Biochemist: The target is lipoate--protein ligase from a Candidatus Bathyarchaeota archaeon, possibly just one domain: MKSFQGISEVKVPGGKLVRVKCAVEGDKISKIQITGDFFTHPEETIQRLEEELTGLEVDNEKIRSKVHEFFQRQECVLIGVGPGDFITAILKAASPQTPE

The starting antibody Fv, numbered sequentially along each chain, is: VH: EVQLVESGAEVKKPGASVKVSCKASGYTFTEYLIHWVRQAPGQRLEWMGWIYPGKGVTKYSQKFQDRVTITRDTSASTAYMELSSLRSEDTAIYYCARGLGGRDSYGLPVLLGASAYWGQGTLVTVSS VL: QSALTQPASVSGSPGQSITISCTGTSSDIGGYDDVSWFQQHPGKAPKLMLYDVSKRPSGVSSRFSGSKSGNTASLTISGLQAEDEADYYCSSSTDRIDSVFGGGTKLTVL

Where do they meet?

Structural biologist: The heavy chain covers target Val77 and Ile79, its CDR-H3 following the adjoining loop to Asp85. The light chain meets target Lys16 and Phe39. All structures and binding effects here are computed estimates that only experiments could confirm.

Biochemist: If light-chain Ser93 to Gln were the only difference, would predicted binding stay the same?

Structural biologist: No, it would increase, making this the baseline. Serine has no steady contact, while the longer glutamine just reaches target Lys16. So faint a contact hardly explains the gain.

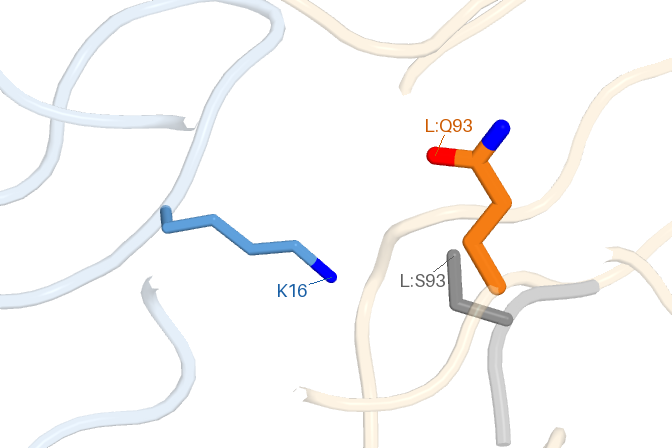
Light-chain Ser93 to Gln near target Lys16, with the old side chain gray, the new orange and the target blue. The close-ups each come from a single predicted structure, whose polar contacts are dashed; the description keeps to bonds found in a majority of the models.

Biochemist: True or false: heavy-chain Leu33 to Thr and Tyr106 to Asn, with light-chain Tyr32 to Lys and Asp34 to Trp, weaken predicted binding.

Structural biologist: True, greatly, and the pose shifts. Asn106 loses tyrosine's packing on target Arg64, Gly84 and Ile87, and neutral Trp34 gives up the salt bridge to target Lys16. Lys32 only grazes target Asp37, while Thr33 retains target Ile79. No single culprit is isolated.

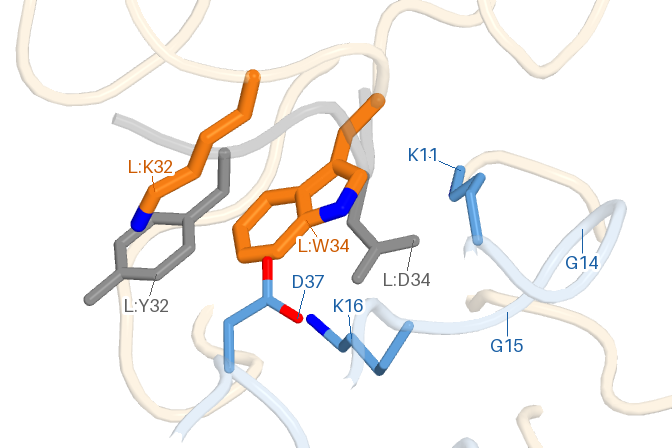
Light-chain Asp34 to Trp and Tyr32 to Lys, with target Lys16 and Asp37.

Biochemist: Is heavy-chain Asp104 to Met worth synthesizing for tighter binding?

Structural biologist: No, it is predicted to bind far worse. This CDR-H3 aspartate hydrogen-bonds to the target's Gly84 backbone and packs on its Gly82. Methionine does neither, the pose moves, and heavy-chain Ser105 loses its hydrogen bonds to target Asp85. The aspartate probably anchors the loop.

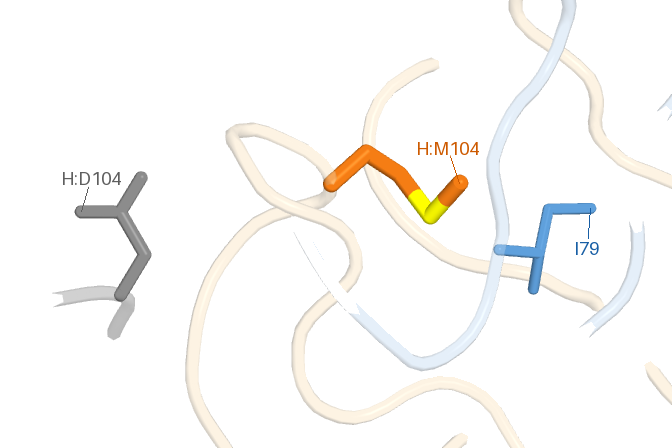
Heavy-chain Asp104 to Met, with target Ile79.

Biochemist: Will heavy-chain Val110 to Phe and Leu111 to Met, plus light-chain Arg96 to Ile and Ile97 to Trp, engage the target more strongly?

Structural biologist: No, less strongly, by prediction. Phe110 newly reaches target Val12 and Gly82, and Trp97 spreads onto target Lys16, Asp37 and Phe38. But Met111 and Trp97 both leave target Ile79, and heavy-chain Ser105 again loses its hydrogen bonds. The added bulk may displace more useful contacts.

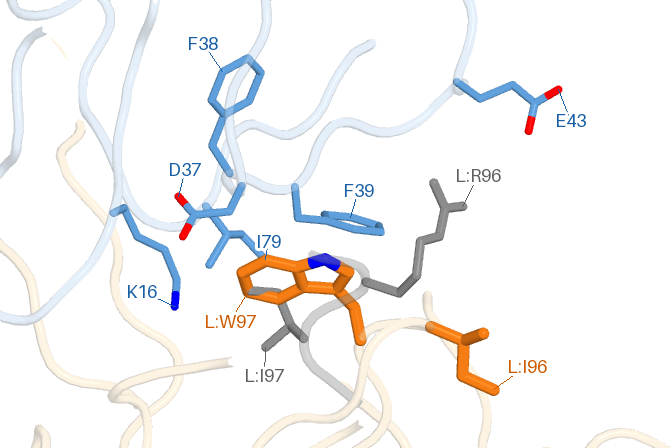
Light-chain Ile97 to Trp and Arg96 to Ile, with target Lys16, Asp37, Phe39 and Ile79.

Biochemist: Do heavy-chain Lys55 to Arg, Asp104 to Val and Val110 to Trp, with light-chain Tyr51 to Asn, improve binding?

Structural biologist: No, predicted binding is much worse, with no reliable pose to interpret. Valine cannot make Asp104's side-chain hydrogen bond, a plausible but unisolated cause.

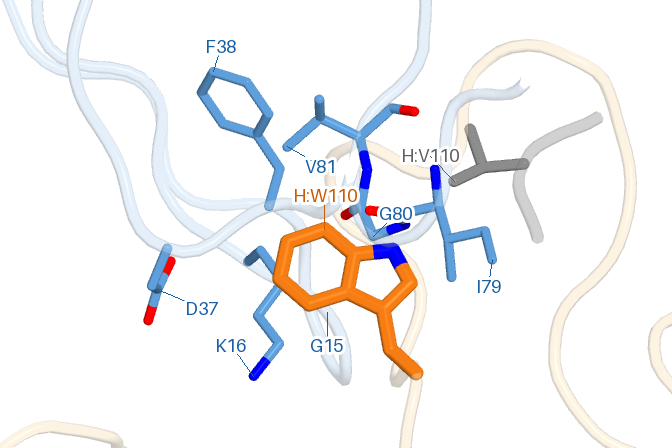
Heavy-chain Val110 to Trp, overlaid on the baseline pose, with target Ile79, Gly80 and Val81.

Biochemist: With heavy-chain Tyr106 to Asp and Gly113 to Phe, plus light-chain Asp33 to Glu and Arg96 to Gly, would predicted binding hold steady?

Structural biologist: No, it would rise, and all four enter the baseline. Asp106 trades tyrosine's broader packing for a salt bridge with target Arg64. Phe113 adds packing on target Lys16 and Ile79, Glu33 reaches target Lys11, and Gly96 sheds only a marginal contact. Light-chain Gln93 now hydrogen-bonds to target Lys16. The credit belongs to the set.

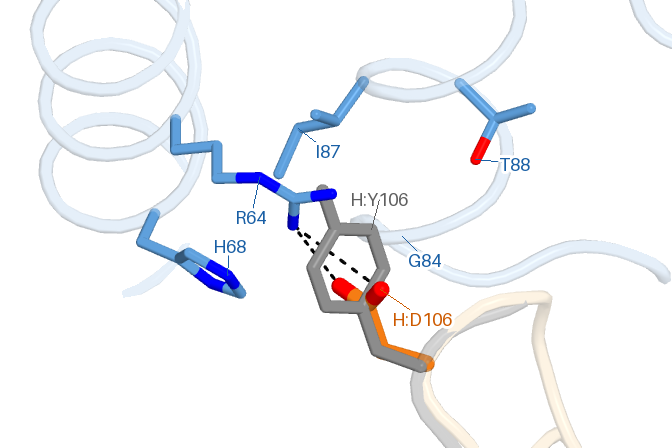
Heavy-chain Tyr106 to Asp, with target Arg64, Gly84 and Ile87.

Biochemist: True or false: heavy-chain Asp106 to Lys makes a weaker binder.

Structural biologist: True, as modelled. Lysine still packs on target Gly84, but replaces the salt bridge with a positive charge beside target Arg64. This lone mutation suggests that charge matters here.

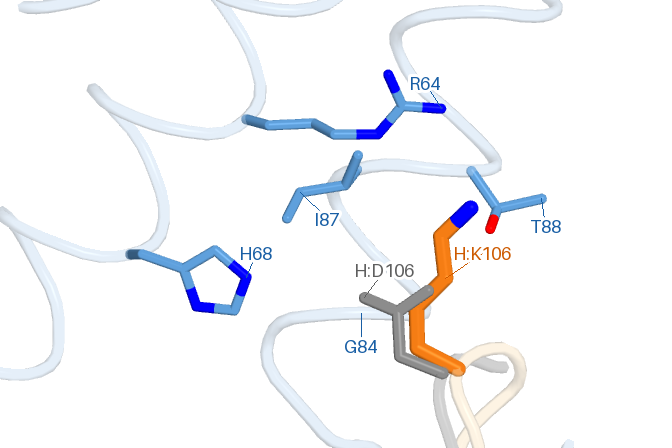
Heavy-chain Asp106 to Lys, with target Arg64 and Gly84.

Biochemist: Should I make the candidate with heavy-chain Ser105 to Gly and Leu112 to Met, and light-chain Tyr51 to Arg and Gly96 to Asp?

Structural biologist: No, expect much poorer binding and a shifted pose. Gly105, lacking serine's hydroxyl, loses all contact with target Asp85. Arg51, in the framework, leaves target Gly14, although Met112 stays there, and Asp96 makes no steady contact. Either loss could contribute.

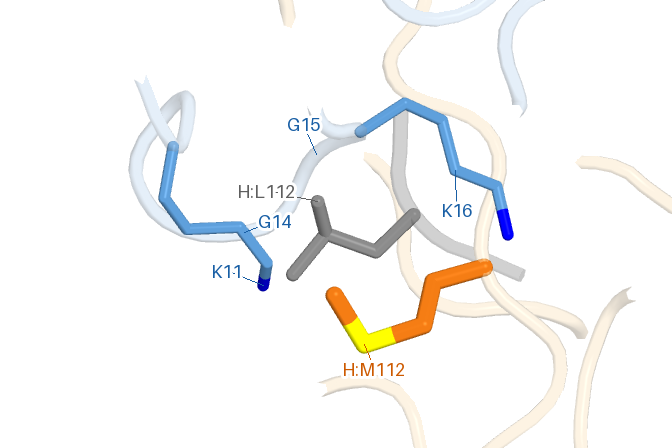
Heavy-chain Leu112 to Met, with target Gly14 and Gly15.

Biochemist: Will heavy-chain Lys55 to Gly, Arg103 to Leu, Asp104 to Trp and Ser105 to Tyr strengthen engagement?

Structural biologist: No, it is predicted to weaken sharply, and the pose is uncertain. Large aromatics replace the small residues that hydrogen-bond to target Gly84 and Asp85, so crowding is possible, though unproven.

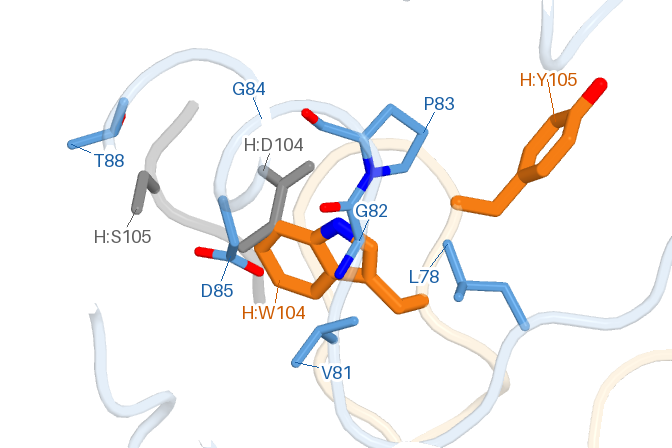
Heavy-chain Ser105 to Tyr and Asp104 to Trp, overlaid on the baseline pose, with target Gly82, Gly84 and Asp85.

Biochemist: Does binding improve with heavy-chain Leu33 to Val and Leu111 to Phe, plus light-chain Asp34 to Ile and Gly96 to His?

Structural biologist: No, the prediction is far worse and gives no trustworthy pose. Both leucines pack on target Ile79 in the baseline, and isoleucine cannot replace Asp34's salt bridge to target Lys16. Their effects cannot be separated.

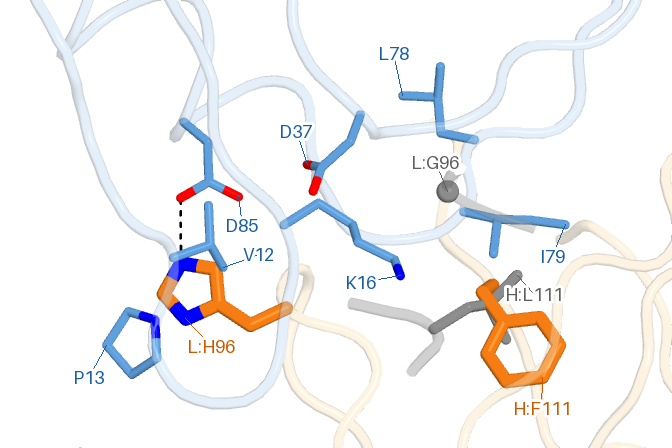
Heavy-chain Leu111 to Phe and light-chain Gly96 to His, with target Lys16, Asp37 and Ile79.

Biochemist: Would heavy-chain Leu33 to Ile, Tyr52 to Ser and Leu112 to Tyr, with light-chain Glu33 to Thr, leave predicted binding unchanged?

Structural biologist: No, it would fall steeply. Yet Ile33 and Ser52 keep target Ile79 and Val77 respectively, Tyr112 extends onto target Gly15 and Gly80, and Thr33 swaps target Lys11 for a hydrogen bond to target Asp37. These contacts leave the drop unexplained.

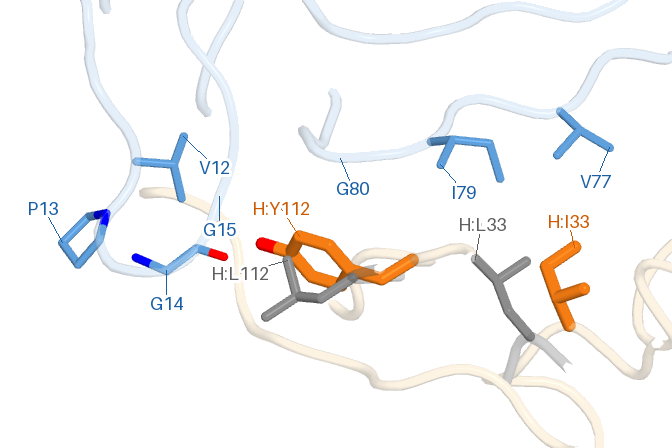
Heavy-chain Leu112 to Tyr and Leu33 to Ile, with target Gly14, Gly15, Ile79 and Gly80.

Biochemist: True or false: heavy-chain Lys55 to Tyr, Arg103 to Leu and Phe113 to Arg, with light-chain Glu33 to Tyr, weaken binding.

Structural biologist: False, predicted binding strengthens, and this becomes the baseline. In CDR-H2, Tyr55 exchanges a hydrogen bond to the target's Cys76 backbone for packing along its Glu75, Cys76 and Val77. Arg113 keeps target Ile79 but leaves target Lys16, Tyr33 retains target Lys11, and Leu103 still just brushes target Val12. The ring's broader packing may help, but is not tested alone.

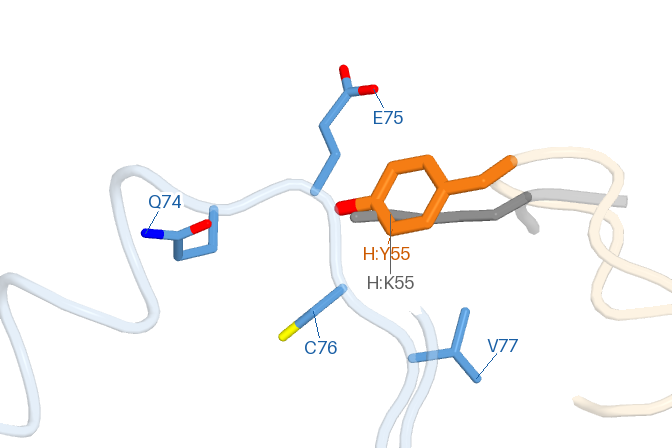
Heavy-chain Lys55 to Tyr, with target Glu75, Cys76 and Val77.

Biochemist: Is light-chain Gln93 to Tyr worth making?

Structural biologist: No, it is expected to bind worse. Glutamine hydrogen-bonds to target Lys16, whereas tyrosine scarcely meets it. Since serine also fares worse, this CDR-L3 position seems to suit a flexible polar side chain with sufficient reach.

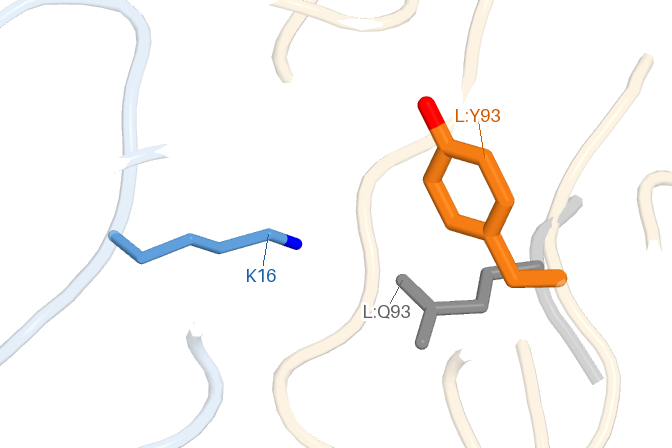
Light-chain Gln93 to Tyr, with target Lys16.

Biochemist: Will heavy-chain Tyr52 to Phe, Leu108 to Phe and Leu111 to Val, plus light-chain Tyr51 to Ala, grip more strongly?

Structural biologist: No, far less strongly, as computed. Phe52 and Val111 preserve their contacts, and Phe108 gains none. Ala51 loses target Gly14, and light-chain Lys55 lets go of target Pro13 and Gly14. Poorer coverage of that loop may be responsible.

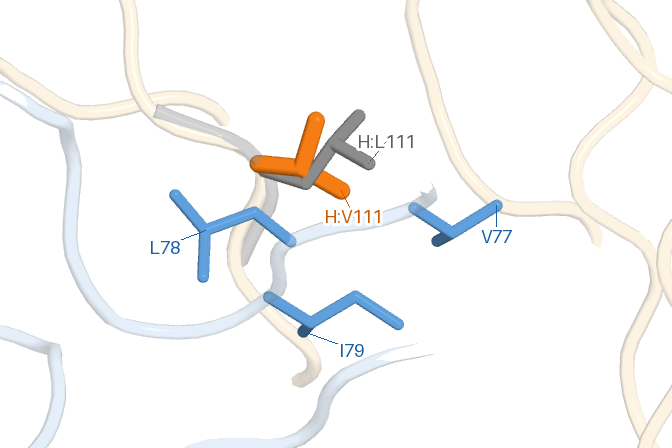
Heavy-chain Leu111 to Val, with target Val77, Leu78 and Ile79.

Biochemist: Does light-chain Asp52 to Glu improve binding?

Structural biologist: No, it makes predicted binding much worse. This CDR-L2 aspartate forms a salt bridge with target Lys11 and hydrogen-bonds to the target's Gly14 backbone. Glutamate loses both, and heavy-chain Leu112 and light-chain Tyr51 also leave that glycine. With charge unchanged, the extra methylene apparently spoils the fit.

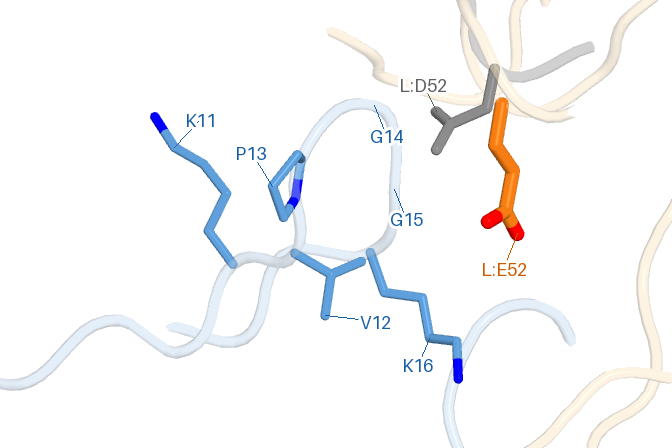
Light-chain Asp52 to Glu, with target Lys11 and Gly14.

Biochemist: Which design comes out best?

Structural biologist: The one carrying heavy-chain Tyr55, Leu103, Asp106 and Arg113 with light-chain Tyr33, Gln93 and Gly96. It is predicted to bind far better than the start, with a confidently modelled interface: VH: EVQLVESGAEVKKPGASVKVSCKASGYTFTEYLIHWVRQAPGQRLEWMGWIYPGYGVTKYSQKFQDRVTITRDTSASTAYMELSSLRSEDTAIYYCARGLGGLDSDGLPVLLRASAYWGQGTLVTVSS VL: QSALTQPASVSGSPGQSITISCTGTSSDIGGYYDVSWFQQHPGKAPKLMLYDVSKRPSGVSSRFSGSKSGNTASLTISGLQAEDEADYYCSSQTDGIDSVFGGGTKLTVL

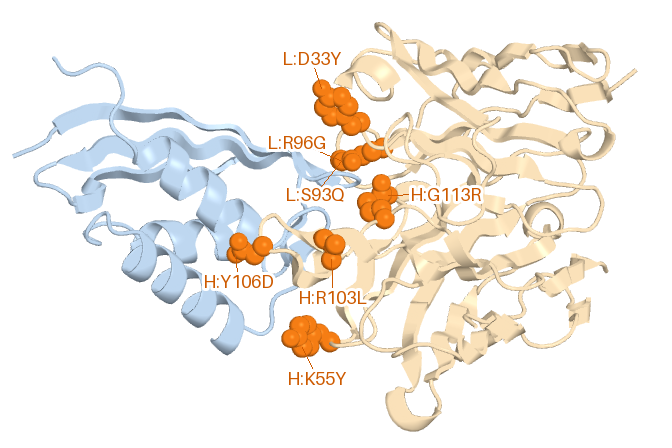
The final complex, target pale blue and binder pale orange, with side chains that differ from the start as orange spheres.

Biochemist: So what does this target want?

Structural biologist: The predictions favor a packed center flanked by well-fitted polar contacts. Heavy-chain Leu33, Trp50 and Leu111 cover target Ile79, while heavy-chain Tyr52, Tyr55 and Val57 cover target Val77, though none is tested alone.

On one flank, they favor small hydrogen-bonding residues, heavy-chain Asp104 and Ser105, against target Gly84 and Asp85, and an acid at heavy-chain 106 facing target Arg64. On the other, they favor light-chain Asp52 for target Lys11 and Gly14, with light-chain Tyr51 alongside, and light-chain Asp34 and Gln93 for target Lys16.

They argue against a hydrophobic residue at heavy-chain 104, a positive charge at heavy-chain 106, an aromatic at light-chain 93, and a longer acid at light-chain 52, and against adding bulk at the expense of these hydrogen bonds.